Biochemist: The starting design is an antibody Fv against a gamma-glutamylcyclotransferase AIG2-like domain-containing protein from Granulicella.

Target: MKEGLFVYGTLHPDHAPEEIKSVVRSMVPVGKGTVVGNVHDLGEYPALVLTGKRNQRVHGSVFSLPDDPNALKALDQYEEFQPDDPEKSLFVRSKRTVTLADGTRKRCWVYIYNQELPQAS

Starting design: VH: QVELVQSGAEVKKPGESLKISCKGSGYSFTGYWLGWVRQAPGKGLEWMGIIFPDEDITRYSPSFQGQVTISADKSISTAYLQWSSLKASDTAMYYCARVLTLVEIGDFAYWGQGTLVTVSS VL: DIALTQPASVSGSPGQSITISCTGTSSDVEGINPISWYQQHPGKAPKLMIYEDNARPSGVSNRFSGSKSGNTASLTISGLQAEDEADYYCSSADDDEGIVVFGGGTKLTVL

Folding the sequences together gives this model.
């Protein structure tokens, strides 16, 4: 089965920037769903973070990725994911369990924010 | 450089309490999940649980739930593993370990040197 | 709840390729959760060799590769060297449940 991508922000086809629009147009809608986490509004883009709280869920949409291996490479470059040096990545691409609207569960790629959030001190 | 320095070896008797420590340095202590892993002599690795120090969130292996307490003191970048009443079967090496990126709970990239706990009459 | 099964031991000769298997039980989600692999030499802490099924962290030789098919993950070591003699553990995390498990471990002997 084709790999899924869970989107909650700028990768959604309705919001995609010009540099990745062709990849995003090639994705096929699967449905709406949720993943464990929380979304912080960073102004320019939303950022999904892992909080450990199982009752916090992020709403988004699942798309089926094309059979083009360059699709993930383009998305990784856009999200600034460095597969060979994930610690320095802006976002990390990771497989997470998505619960679809019909209650079924699917393991999908998700881009998750990999920087510390600003803290008040 | 990321470092996890654990407290020294312990020799205890059954029924005694114990609290061992893991001090993190070279990274933002509160931003990463940190886990405790047990290894009994000659045996494999066993995940005991994890803590997210920023929100003081813990998760335990079902095998260790109620048997140990995982905690952290953010002000000194230190995590703890604690028993209220040791058993001889608690004799093991105990590792703390930090996840690779901010987004994982289980890909342990950085490990402490281990704390050997010996419980005997 | 996930249990990861590994062979107790494997062996190979210098220069050969060997594969260590890690088999999990299926759940209501297709396949097993992403697998990581650890190497542990005697008396040392484990070292992360592979994460997310097939990714190598910085500083891990490309002689180590990971793959996954269905419920079975595999660690392949090519060009086997004496220093590869160690215990190897697979591990997976269930991000919904917040639970991590390790396989039982595989002792690799280089003959």
């Amino acid at each position: 089965m084709k790999e899924g991508l869970f989107v909650y922000g700028t990768l959604h086809p309705d919001h995609a920037p010009e540099e990745i629009k062709s990849v995003v147009r090639s994705m096929v809608p699967v449905g709406k769903g949720t993943v464990v986490g929380n979304v912080h509004d960073l102004g320019e883009y939303p950022a999904l973070v892992l909080t450990g709280k199982r009752n916090q869920r992020v709403h988004g949409s699942v798309f089926s990725l094309p059979d083009d291996p360059n699709a993930l490479k383009a998305l990784d470059q856009y999200e600034e994911f460095q597969p060979d040096d994930p610690e320095k990545s802006l976002f990390v691409r990771s497989k997470r369990t998505v619960t679809l609207a019909d209650g079924t569960r699917k393991r999908c790629w998700v881009y998750i924010y990999n920087q510390e959030l600003p803290q008040a001190s | 450089q990321v470092e996890l320095v654990q407290s020294g070896a312990e020799v205890k008797k059954p029924g005694e309490s114990l609290k061992i420590s893991c001090k993190g340095s070279g990274y933002s202590f509160t931003g990463y999940w940190l886990g405790w892993v047990r290894q009994a002599p000659g045996k494999g690795l066993e995940w005991m649980g994890i803590i997210f120090p920023d929100e003081d969130i813990t998760r335990y292996s079902p095998s260790f739930q109620g048997q140990v307490t995982i905690s952290a003191d953010k002000s000194i970048s230190t995590a703890y593993l604690q028993w209220s009443s040791l058993k001889a079967s608690d004799t093991a090496m105990y590792y703390c370990a930090r996840v690779l990126t901010l987004v994982e709970i289980g890909d342990f990239a950085y490990w402490g040197q281990g704390t050997l706990v010996t419980v005997s009459s | 709840d996930i249990a990861l099964t590994q062979p107790a031991s494997v062996s190979g000769s210098p220069g050969q390729s060997i594969t260590i298997s890690c088999t999990g039980t299926s759940s209501d989600v297709e396949g097993i959760n992403p697998i990581s692999w650890y190497q542990q030499h005697p008396g040392k802490a484990p070292k992360l060799m592979i994460y997310e099924d097939n990714a190598r962290p910085s500083g891990v030789s490309n002689r180590f590769s990971g793959s996954k098919s269905g419920n079975t993950a595999s660690l392949t070591i090519s060009g086997l060297q004496a220093e590869d003699e160690a215990d190897y553990y697979c591990s997976s995390a269930d991000d919904d449940e917040g639970i991590v498990v390790f396989g039982g471990g595989t002792k690799l002997t280089v003959l």

How does it sit?

Structural biologist: All structures and binding changes here are computed, with no measurement to confirm them. Numbering runs sequentially along each chain; HC and LC mark the antibody's heavy and light chains, and unmarked residues are the target's.

CDR-H3 lies across Pro86, Glu87, Val92, Ile112 and Asn114. CDR-L1 meets Arg105 and Arg107, while the acidic CDR-L3 faces Arg54, Arg57, Thr97 and Arg105. This design is our first reference.

Biochemist: What happens in the first trial, HC p.Tyr110Phe?

Structural biologist: HC Tyr110, in CDR-H3, rests against Glu87 and hydrogen-bonds to it. Predicted binding is much weaker after the replacement. Phenylalanine hardly reaches Glu87, which suggests that the hydroxyl's bond to the carboxylate matters.

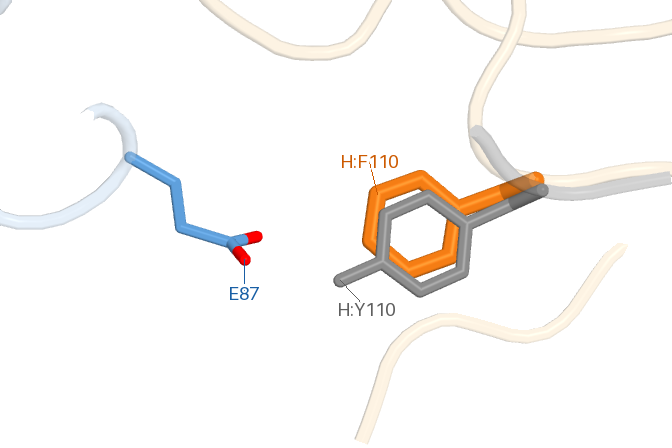
HC p.Tyr110Phe beside Glu87, with the old side chain gray, the new one orange and target residues blue. Dashes in these pictures mark polar contacts in a single prediction; some don't hold up in repeat predictions, and the text doesn't count them.

Biochemist: And HC p.Tyr110Phe / LC p.Asp95Leu?

Structural biologist: The added position, LC Asp95 in CDR-L3, touches Arg96 and makes backbone-mediated hydrogen bonds with Arg54 and Thr97. The pair scores below the reference. Leucine keeps only the Arg96 contact, and the hydrogen bond to Glu87 is again missing. The contacts don't explain why the drop is smaller than with phenylalanine alone.

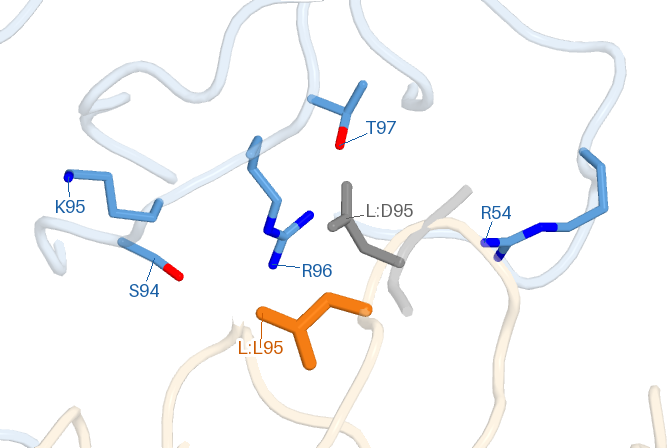
LC p.Asp95Leu near Arg54, Arg96 and Thr97.

Biochemist: What about LC p.Glu52Thr / LC p.Asp96Glu?

Structural biologist: LC Glu52, in CDR-L2, contacts Ser94, Trp109 and the Lys95 backbone. LC Asp96 touches Arg54 and Thr97 and forms salt bridges with Arg57 and Arg105. Predicted binding is stronger, and this becomes the reference. Threonine retains only Trp109, the longer glutamate keeps both bridges, and HC Glu104 gains bonds to Ser94 and Arg96. Those additions may help, but neither replacement can be credited alone.

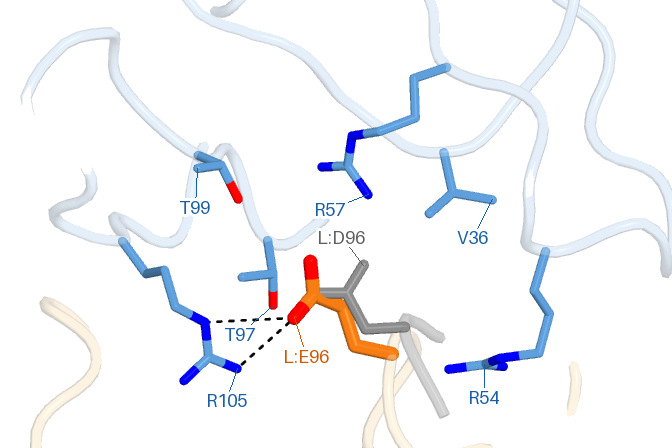
LC p.Asp96Glu among Arg54, Arg57 and Arg105.

Biochemist: How does LC p.Tyr51Arg / LC p.Glu96Asp fare?

Structural biologist: LC Tyr51, a framework residue, lies against Pro86 and hydrogen-bonds to the Pro83 backbone, while LC Glu96 bridges Arg57 and Arg105. This trial scores below the reference. Arginine only grazes Pro86, and aspartate loses Arg57. Both the missing ring and the shorter reach could contribute.

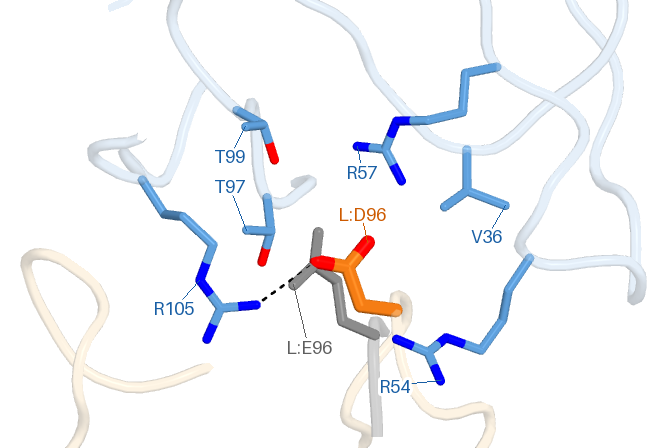
LC p.Glu96Asp with Arg57, Thr97 and Arg105.

Biochemist: And LC p.Glu97Asp?

Structural biologist: LC Glu97, in CDR-L3, makes only glancing contact with Arg54. The variant scores above the reference and takes its place. Aspartate forms a salt bridge with Arg54, and LC Glu96 settles against Val36 and Arg54, although HC Glu104 loses its Arg96 bridge. The shorter side chain probably positions its charge better here.

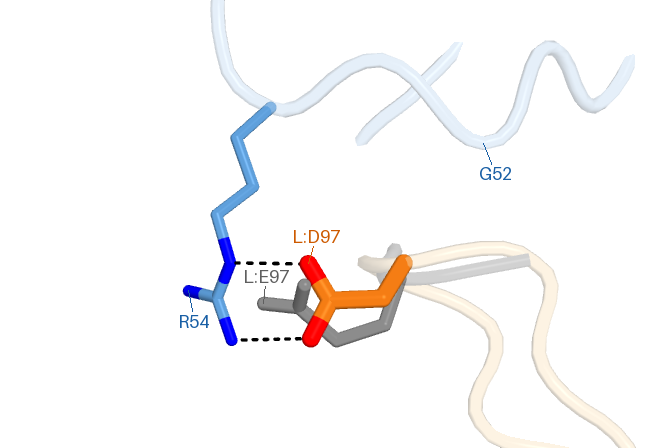
LC p.Glu97Asp near Gly52 and Arg54, with the old binder laid onto the new pose.

Biochemist: What does HC p.Val103Phe do?

Structural biologist: HC Val103 nestles against Val92, Ile112 and Asn114, its backbone bonding to Arg96. With phenylalanine, predicted binding is far weaker. The residue gives up those partners for Val49, Leu50 and Leu117, so the ring is probably too large for valine's niche.

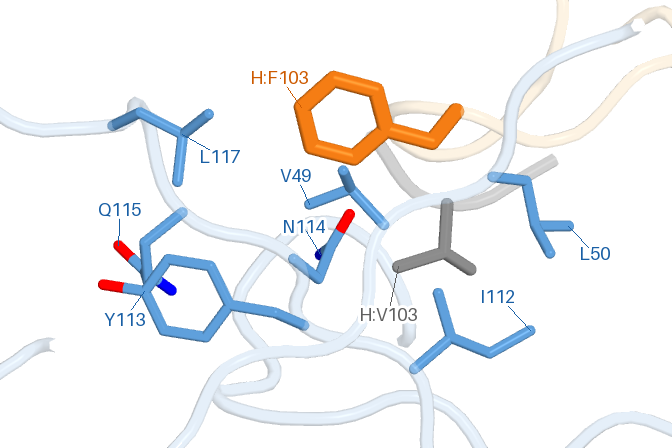
HC p.Val103Phe with Val49, Leu50, Ile112, Asn114 and Leu117.

Biochemist: What comes of HC p.Leu100Lys / LC p.Glu96Trp?

Structural biologist: HC Leu100 leans on Pro86 and Glu87, and LC Glu96 by now pairs with Arg54, Arg57 and Arg105. The combination scores far below the reference. Tryptophan touches those arginines but cannot form salt bridges. Lysine gains a bridge to Glu87 while HC Arg98 loses its own, so lost charge pairing is the likely cost overall.

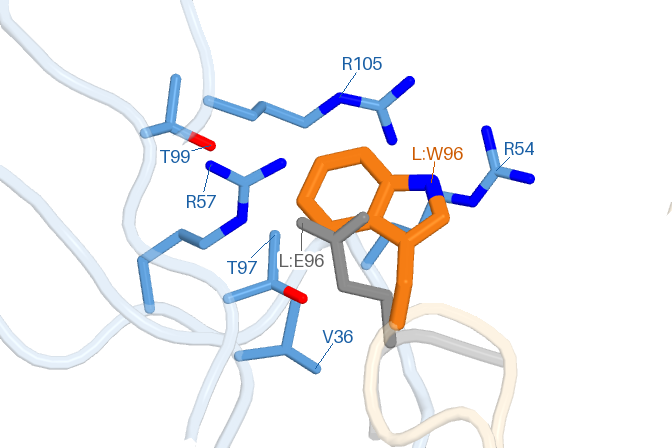
LC p.Glu96Trp among Val36, Arg54, Arg57 and Arg105.

Biochemist: And HC p.Leu102Gln / LC p.Gly98Leu?

Structural biologist: HC Leu102 touches Asn114 and Gln115, with a backbone hydrogen bond to Asn114. LC Gly98, in CDR-L3, just brushes Gly52. Together the replacements give stronger predicted binding, and both enter the reference. Glutamine keeps only the backbone bond, while LC Leu98 takes over contact with Leu50 from HC Ile105. That hydrophobic pairing may help, though its effect isn't isolated.

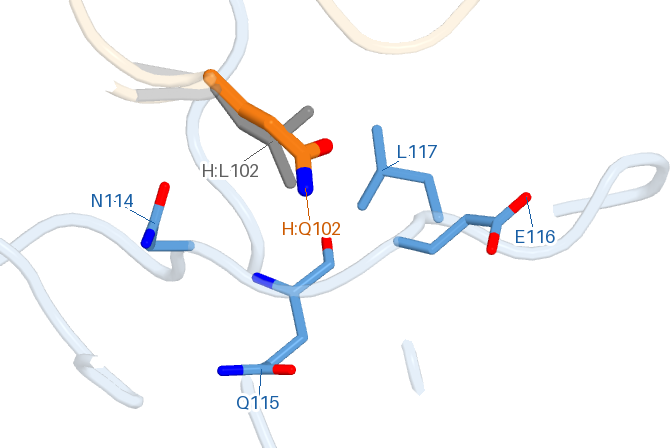
HC p.Leu102Gln beside Asn114, Gln115 and Glu116.

Biochemist: How about LC p.Ile32Glu / LC p.Asp95Leu?

Structural biologist: LC Ile32, in CDR-L1, scarcely meets Arg107. LC Asp95 now touches Arg96 and hydrogen-bonds to both the backbone and side chain of Thr97. Predicted binding is much weaker. Glutamate finds no bridge to Arg107, leucine retains only Arg96, and LC Asp28 loses its Arg105 bridge. The missing polar bonds plausibly contribute.

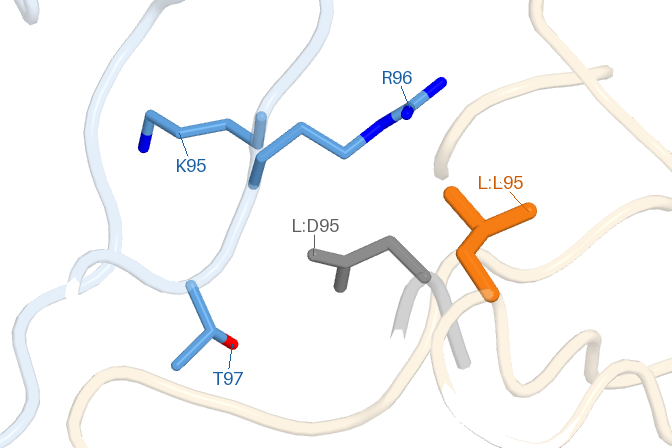
LC p.Asp95Leu beside Lys95, Arg96 and Thr97.

Biochemist: What happens with LC p.Ser58Glu / LC p.Asp95Lys?

Structural biologist: LC Ser58, in CDR-L2, bonds backbone to backbone with Asp84, and LC Asp95 holds Thr97. This variant scores far below the reference. Its pose is too uncertain for contacts to be read. Lysine might be repelled by this basic surface, but that is conjecture.

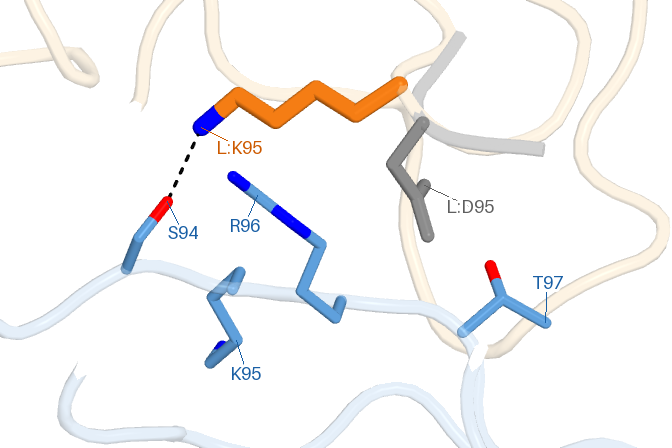
LC p.Asp95Lys with Ser94, Lys95, Arg96 and Thr97.

Biochemist: And LC p.Gly31Trp?

Structural biologist: LC Gly31, in CDR-L1, hydrogen-bonds to Arg107 through its backbone. Predicted binding becomes far weaker. Tryptophan lies against Lys106 and Arg107, but that hydrogen bond disappears, as does the bridge from LC Asp28 to Arg105. Bulk probably disturbs the loop's close fit.

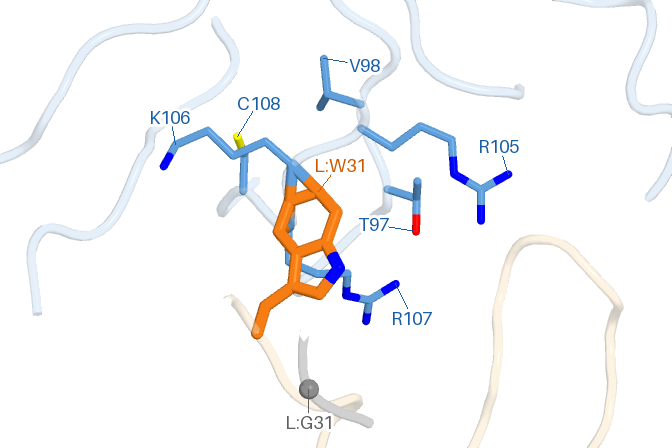
LC p.Gly31Trp near Arg105, Lys106 and Arg107.

Biochemist: Where does HC p.Ser28Tyr / LC p.Glu30Asn land?

Structural biologist: HC Ser28, in CDR-H1, hydrogen-bonds to Glu116, and the LC Glu30 backbone bonds to Arg107. The pair scores far below the reference. Tyrosine touches Glu116 without the bond, and asparagine has no lasting partner. Either loss may matter, despite contacts gained elsewhere.

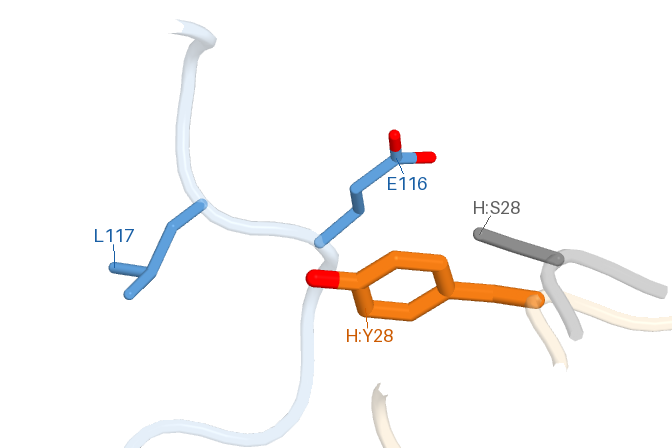
HC p.Ser28Tyr beside Glu116 and Leu117.

Biochemist: What about LC p.Asp95Gly / LC p.Leu98Ile?

Structural biologist: LC Asp95 engages Arg96 and Thr97, and LC Leu98 rests on Leu50. Here predicted binding is much weaker. Glycine makes no stable contact, isoleucine shifts to Gly52, and LC Glu30 and LC Gly31 lose their bonds to Arg107. The disturbance seems to spread from CDR-L3 into CDR-L1.

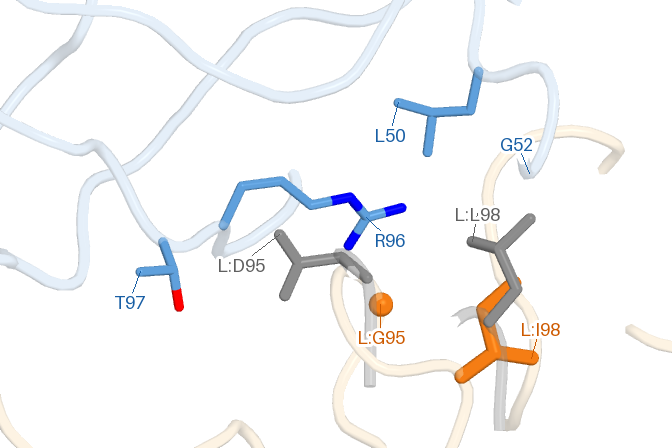
LC p.Asp95Gly / LC p.Leu98Ile with Leu50, Gly52, Arg96 and Thr97.

Biochemist: And HC p.Gln102Pro / LC p.Glu96Asp?

Structural biologist: The HC Gln102 backbone bonds to Asn114, while LC Glu96 touches Val36 and bridges Arg54, Arg57 and Arg105. The result scores below the reference. Proline, which constrains the backbone and lacks an amide hydrogen, loses the Asn114 bond, and aspartate bridges only Arg105. Either could account for the decline.

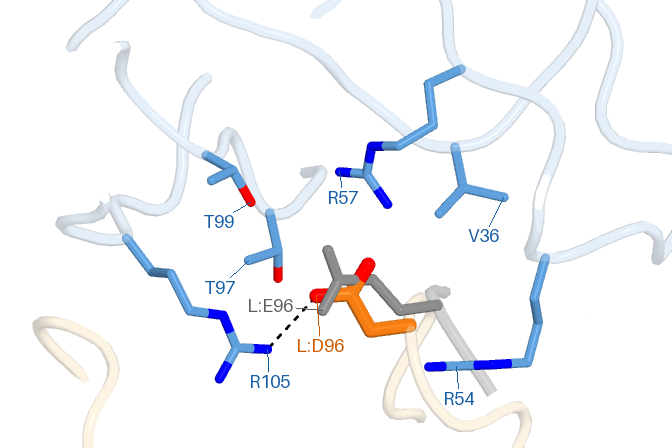
LC p.Glu96Asp among Val36, Arg54, Arg57 and Arg105.

Biochemist: Which design ranks highest overall?

Structural biologist: The one carrying HC p.Leu102Gln / LC p.Glu52Thr / LC p.Asp96Glu / LC p.Glu97Asp / LC p.Gly98Leu. It scores far above the start, and its interface is predicted with confidence.

Final design: VH: QVELVQSGAEVKKPGESLKISCKGSGYSFTGYWLGWVRQAPGKGLEWMGIIFPDEDITRYSPSFQGQVTISADKSISTAYLQWSSLKASDTAMYYCARVLTQVEIGDFAYWGQGTLVTVSS VL: DIALTQPASVSGSPGQSITISCTGTSSDVEGINPISWYQQHPGKAPKLMIYTDNARPSGVSNRFSGSKSGNTASLTISGLQAEDEADYYCSSADDEDLIVVFGGGTKLTVL

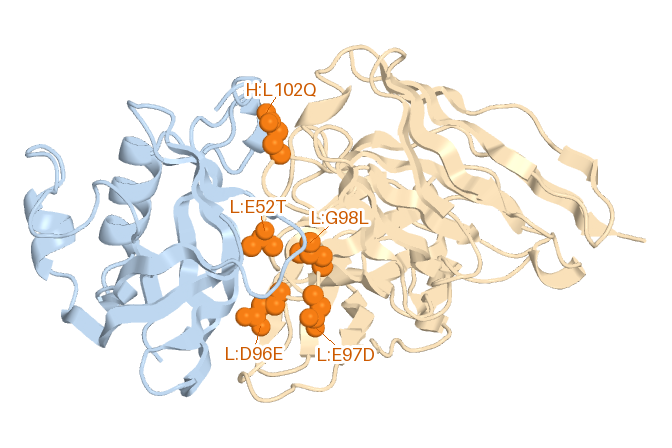
The whole final complex, with the target pale blue, the binder pale orange and side chains that differ from the start as orange spheres.

Biochemist: So what does this target want from a binder?

Structural biologist: The predictions favor acids of suitable length facing its arginines: LC Asp97 at Arg54, and LC Glu96 spanning Arg54, Arg57 and Arg105. They also favor compact, hydrophobic HC Val103 against Val92 and Ile112, the hydroxyl of HC Tyr110 at Glu87, and tiny LC Gly31 beside Arg107.

Support is less direct for LC Asp95 at Thr97, LC Tyr51 at Pro86, LC Leu98 at Leu50 and HC Ser28 at Glu116, since those positions change only in pairs. The predictions argue against large rings in the snug positions, removing acids that face the basic surface, and trading hydrogen bonds or salt bridges for bulk.